Side-chain replacements in a minibinder for a MoaD/ThiS family protein

The target is a MoaD/ThiS family protein from an Actinomycetes bacterium.

Target sequence: MRILLFASLREIAGTDALESSAVSVGDLIEELTARLGPEFARILRAGAIVVNGSTAGPDQALSPDDEVGLLPPVSGGAGMRPSPRALFPHDASRKE

Starting binder: PPPPPEDFLLVTEFAARDYEQLARILRKMAEKLPPRNRRRLLRAIEELRRIYEFLEREGYLDSYLIMRIYFGDDDSEVNVEFDGERYRERRRRR

Predicted starting complex, target first:
């Protein structure tokens, strides 16, 4: 399956996409930690993983047809989970 | 209405050059939403396209933006926010 990389994750990896045969999100994280190092893994674990347009946890199974996005956290303050007021209104997948 | 769970809040940082890949993810998300929220997310993708085109013309494809996705006061209402230093600069220079 194709793995899409953004911002700092793309910069560390040196590419905007990777291929993987991992069978779960957790296995993918372990694979990428080994391939790309602990800084990549730390950023990945602090961000979000999106599978086919839905956020996914480590137990999520992966199939060869899945499309996975690795969305890094916001730098310089990303330790919080706020509900900030917006300049522009829009939300993502709350329900499937 | 109950407040949105944190699990539905998506906050991420991306570079303007990441636009095509981010738009691809957002379109997949939109396909899973009811029509009203799908329309809202599609409008956000269009706004992202305009931001991308501005930054591309100005030579700022490595400029970072923040995207926030959350539920509004109505449990079914999806909200998407974009922000960034170069994005704010564009608005001020008008």

All structures and effects on binding described here are computed estimates, untested by experiment.

Step 1. Claim: the binder with L33→M and V80→S outperforms the starting design. Agree or disagree? Result: Disagree; predicted binding is far worse. Neither loop residue L33 nor third-strand V80 holds a steady target contact, yet the variant cannot be placed reliably. Serine, a polar substitute for a strand-favoring valine, may unsettle the fold. Neither replacement is kept.

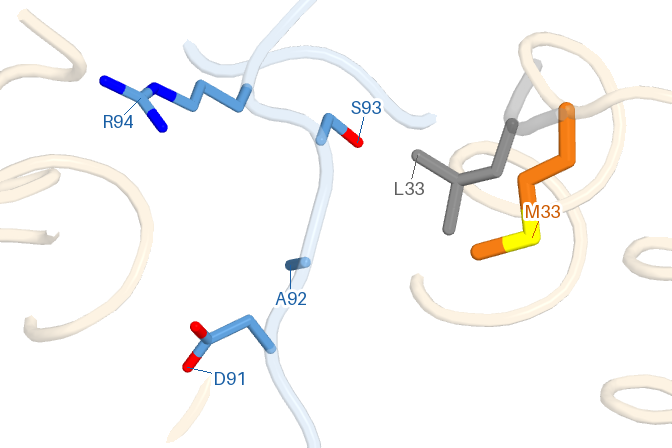
L33→M near target D91, A92, S93 and R94, with the old side chain gray, the new one orange and target residues blue. Throughout, dashed lines are the polar contacts of just the one model drawn; a bond that most other predictions lack is treated as absent in the text.

Step 2. Is the pair P5→E and D18→N neutral for binding? Result: No, it is predicted to be very detrimental. On the binder's first helix, D18 rests against target F6, hydrogen-bonds to the target's A7 backbone and forms a salt bridge with its R10. Binder P5 has no lasting contact. The variant's placement is uncertain, but removing the salt bridge's negative charge is a plausible cause.

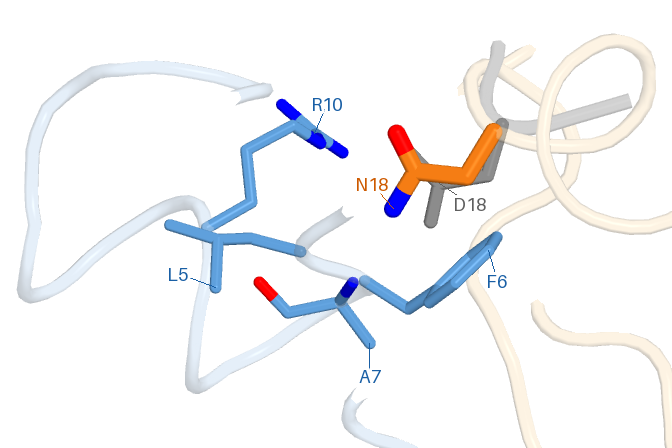
D18→N with target L5, F6, A7 and R10.

Step 3. How do F8→L and E81→Y alter recognition of the target? Result: Modeled recognition worsens. Binder loop position 8 stays out of contact, third-strand position 81 loses a faint touch on target P84, and the binder shifts. These small contact changes do not explain the decline.

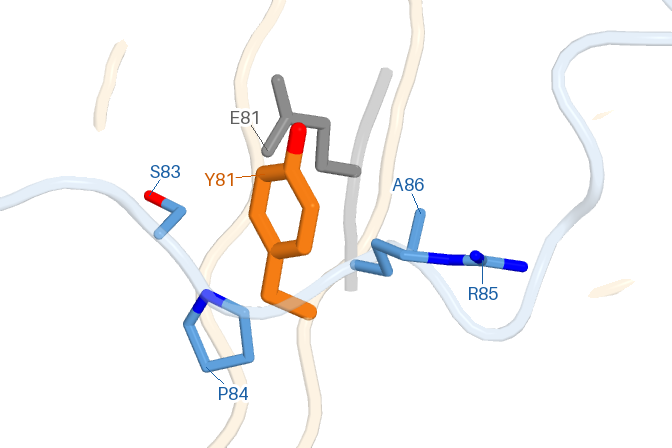
E81→Y with target S83, P84, R85 and A86.

Step 4. With L22→M, E77→T, N79→Y and D83→E, does the binder become less sticky toward the target? Result: No, it is predicted to be stickier, and all four are carried forward. In the first helix, L22 only grazes target F6, whereas the longer, flexible M22 settles against it. Binder positions 77 and 79 stay out of contact, and position 83 leaves target L87.

As the binder shifts, its F14 also meets target F6, and its E13 meets target A7 and V74. Backbone hydrogen bonds to target P72 and A7 are lost, as is packing between binder R17 and target R10. Better burial of target F6 may outweigh these losses, though no replacement can be credited alone.

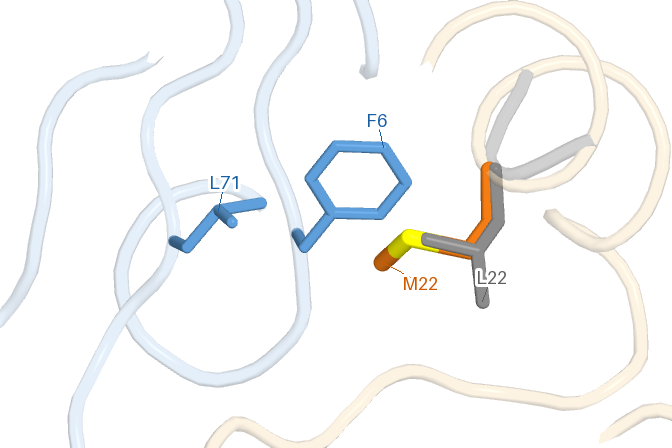
L22→M with target F6 and L71.

Step 5. In which direction does binding move with I25→T and D62→W? Result: Steeply downward in the prediction, with no dependable bound arrangement. First-helix I25 covers the target's hydrophobic L4, F6 and V50, where threonine's hydroxyl may be unwelcome. Loop residue D62 has no steady target contact, but a bulky tryptophan there could also contribute.

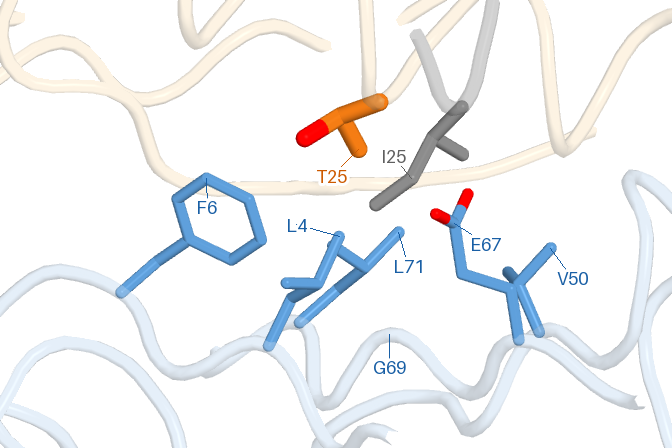
I25→T with target L4, F6, V50, E67, G69 and L71.

Step 6. Assume A44→R and V78→L are introduced. Is binding predicted to drop? Result: No, it is predicted to rise, and both join the best design so far. Neither position, in the second helix and third strand respectively, holds a target contact before or after. The binder shifts, so an indirect effect through its fold is possible, but the contacts offer no explanation.

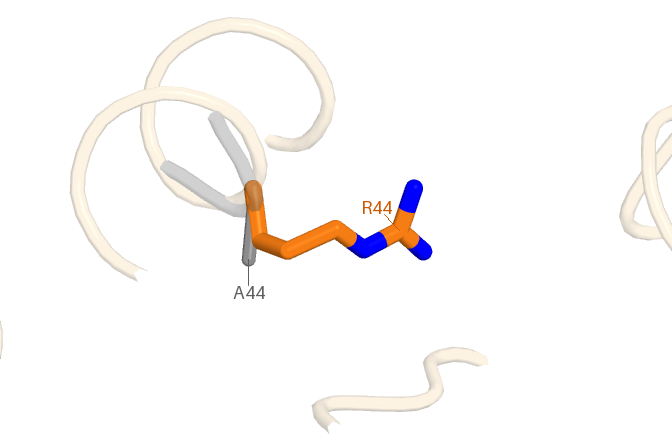
A44→R, with no target residue close enough to be drawn.

Step 7. Claim: P5→D, E6→G, D18→P and Q21→M improve on the best design so far. Agree or disagree? Result: Disagree; the variant is expected to bind far worse and has no trustworthy placement. Binder positions 5 and 6 start without steady contacts. Proline at 18 removes the charge paired with target R10 and may distort the helix. Binder Q21 lies against target L4 and F6 and hydrogen-bonds to target D16, a bond methionine's side chain cannot reproduce.

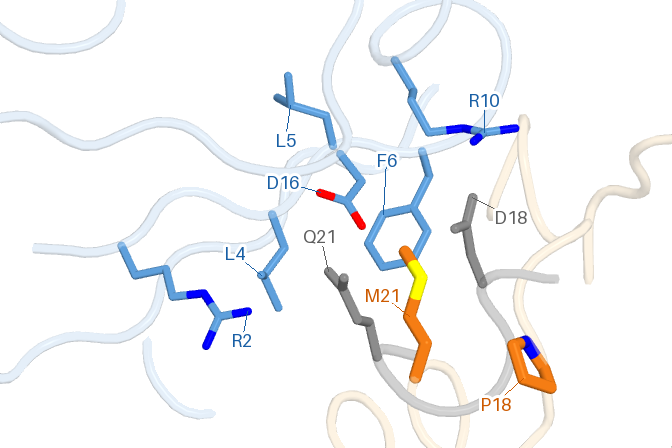
Q21→M and D18→P with target R2, L4, L5, F6, R10 and D16.

Step 8. Are L10→E, Q21→H, Y64→F and R68→L together a neutral change? Result: No, the predicted harm is large, and the binding position becomes unclear. Glutamate puts a charge where first-strand L10 meets target T55 and L71. Second-strand Y64, which rests on target A7, gives up the hydroxyl that can bond to target E11. Histidine may also disturb the binder's link to target D16, while binder R68 has no steady contact to lose. Any of these could contribute.

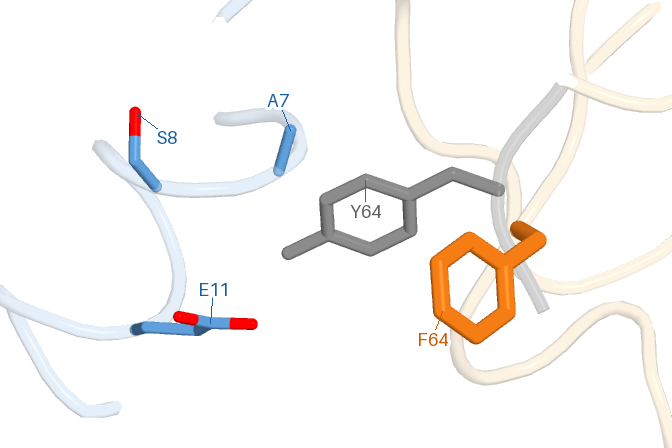
Y64→F with target A7, S8 and E11.

Step 9. How do L9→Q and K28→Y affect recognition? Result: Predicted recognition is far worse, with no convincing complex. First-strand L9 has no steady target contact, while first-helix K28 lies against target N52. A rigid aromatic ring may fit there less easily than flexible lysine, though the two replacements are not separated.

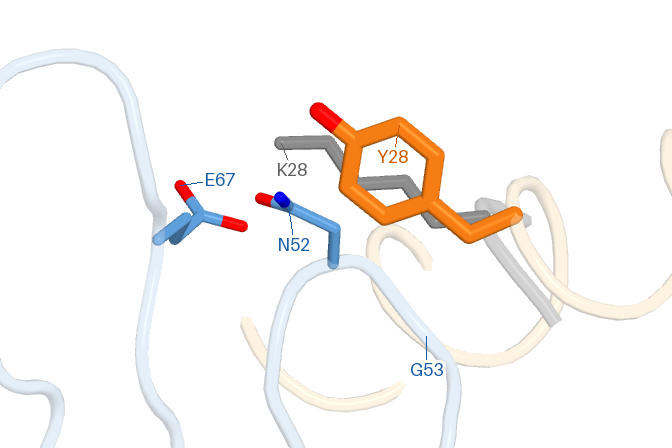
K28→Y with target N52, G53 and E67.

Step 10. Do D7→E, E13→D, K32→P and F71→Y make the binder less sticky? Result: Yes, much less sticky in the model. First-strand E13 contacts target A7 and V74 and hydrogen-bonds to target S75, but the shorter aspartate only skims this region. Proline at 32, at the end of the first helix, loses lysine's hydrogen bonds to target S54 and the N52 backbone. In the shifted complex, binder Y71 reaches target H90 and binder position 7 stays out of contact. The lost hydrogen bonds probably outweigh that gain.

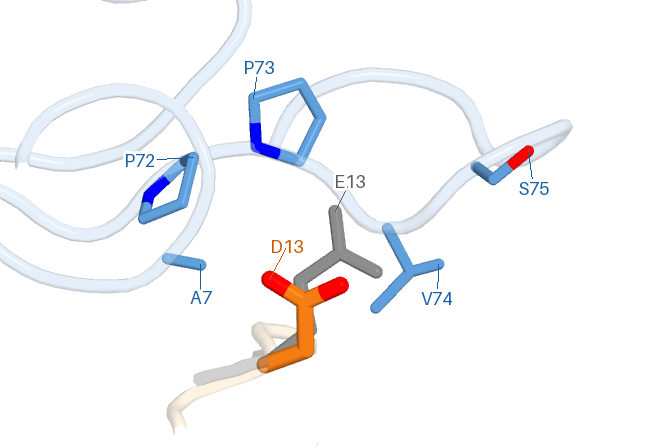
E13→D with target A7, P72, P73, V74 and S75.

Step 11. Which way does binding change with L9→N and V11→Y? Result: There is no clear predicted change, so neither is kept. In the first strand, Y11 lies against target V74, which valine only brushes, and N9 grazes target T55. The binder shifts, and its D7 gains a backbone hydrogen bond with target T55. Extra contacts evidently need not bring an advantage. Tolerance of a polar residue at 9 also casts suspicion on K28→Y in step 9.

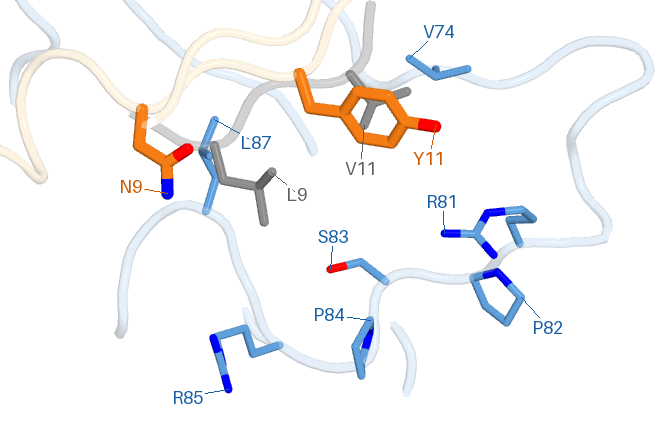
V11→Y and L9→N with target V74, R81, P82, S83, P84, R85 and L87.

Step 12. Suppose K28→L and Y64→A are made. Is binding expected to drop? Result: Yes, it is predicted to drop. Binder L28 still meets target N52 and also reaches E67, but alanine at 64 loses tyrosine's contact with target A7 and hydrogen bond to target E11. With the accompanying shift, binder L9 meets target L87, and binder D18 trades packing against target R10 for a hydrogen bond to the A7 backbone. Binder E13 leaves target A7. Losing the tyrosine is the likelier cause.

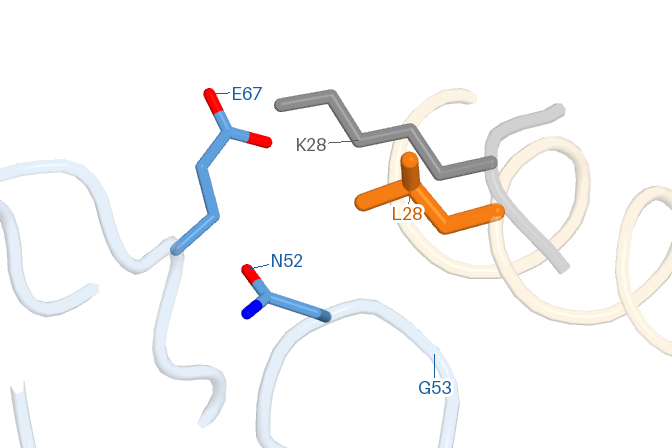
K28→L with target N52, G53 and E67.

Step 13. Claim: Q21→N and I25→V give a better binder than the best design so far. Agree or disagree? Result: Agree; predicted binding improves, and both are kept. Binder N21 still lies against target L4 and F6, and now hydrogen-bonds to the backbone of target D16. Binder V25 keeps only target F6 as a partner but, unlike the threonine in step 5, is fully nonpolar.

The shorter side chains may let the helix seat better. Binder D18 regains its bond to the target's A7 backbone and no longer sits near the like-charged target D16. Binder K32 settles against target N52, although binder E13 leaves target A7.

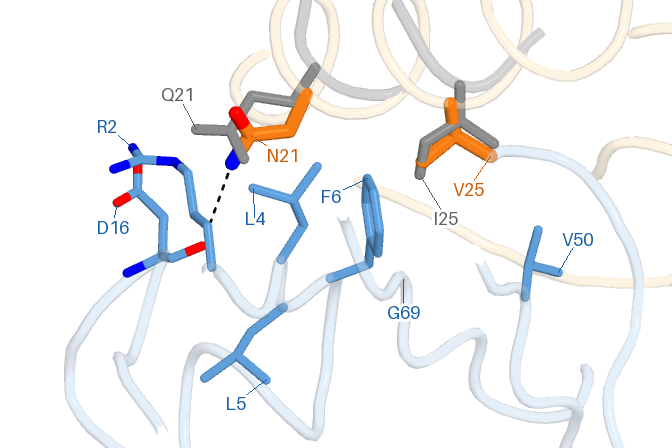
I25→V and Q21→N with target R2, L4, L5, F6, D16, V50 and G69.

Step 14. Is the pair T12→K and F14→Y neutral? Result: No, it is predicted to be severely detrimental, leaving the placement unresolved. In the first strand, T12 touches target L71 and hydrogen-bonds to the target's P72 backbone, while F14 lies against target F6. A long, charged lysine or an added hydroxyl may suit this compact, nonpolar site poorly.

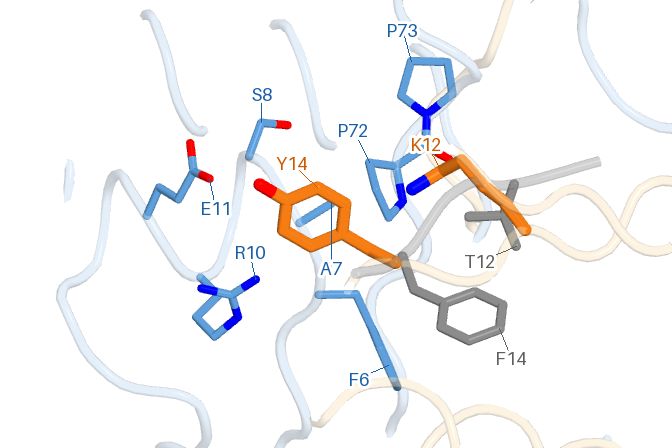
T12→K and F14→Y with target F6, A7, S8, R10, E11, P72 and P73.

Step 15. What do T12→Y, N21→T, M22→F and F71→Q do to recognition? Result: It worsens greatly in the prediction, and no reliable complex emerges. Aromatic rings at binder positions 12 and 22 could crowd target L71 and F6, and threonine at 21 may not reach the target's D16 backbone. Binder F71 has no steady target contact but may support the fold. The individual effects are unknown.

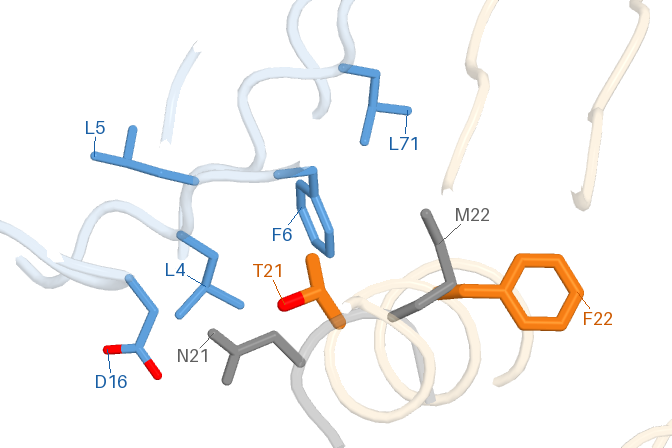
N21→T and M22→F with target L4, L5, F6, D16 and L71.

Step 16. With I66→V and D75→L, is the binder less sticky? Result: Yes, its predicted grip is far weaker. Second-strand I66 reaches target V74, whereas the smaller valine does not, and loop position 75 loses a faint touch on target K95. The binder shifts, breaking the hydrogen bonds from its N21 to the target's D16 backbone and from its K32 to target S54. The isoleucine may help hold the interface in register.

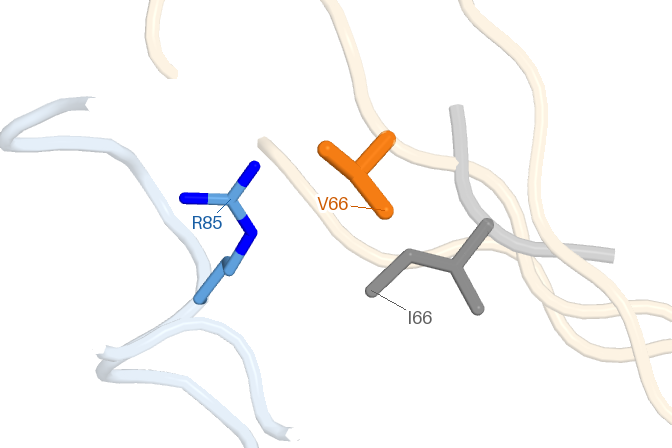
I66→V with target R85.

The best design overall is the one from step 13, carrying L22→M, E77→T, N79→Y, D83→E, A44→R, V78→L, Q21→N and I25→V. Its interface is modeled with confidence, and it is predicted to bind far better than the starting design.

Final binder: PPPPPEDFLLVTEFAARDYENMARVLRKMAEKLPPRNRRRLLRRIEELRRIYEFLEREGYLDSYLIMRIYFGDDDSTLYVEFEGERYRERRRRR

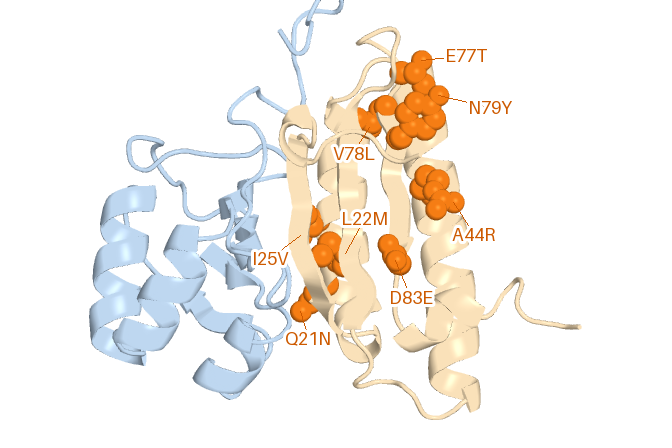
The final complex, with the target pale blue, the binder pale orange and side chains that differ from the start as orange spheres.

For this target, the predictions favor a close-fitting hydrophobic cover over its F6, supplied by binder F14, M22 and V25. Binder L10 and the compact T12 cover target L71, and binder I66 has the reach for target V74.

Around this core, they favor polar side chains of suitable length and charge. Binder D18 pairs with target R10, binder R24 with target E67, and binder E13 with target S75. Binder N21 bonds to the target's D16 backbone, binder K32 to target N52 and S54, and binder Y64 to target E11.

The predictions argue against prolines at binder positions 18 and 32, charges at 10 and 12, bulky rings at 12, 22 and 28, a hydroxyl at 14 or 25, and shortening 13, 64 or 66. Because every replacement comes with others, these preferences are inferences, and positions without target contacts may matter too.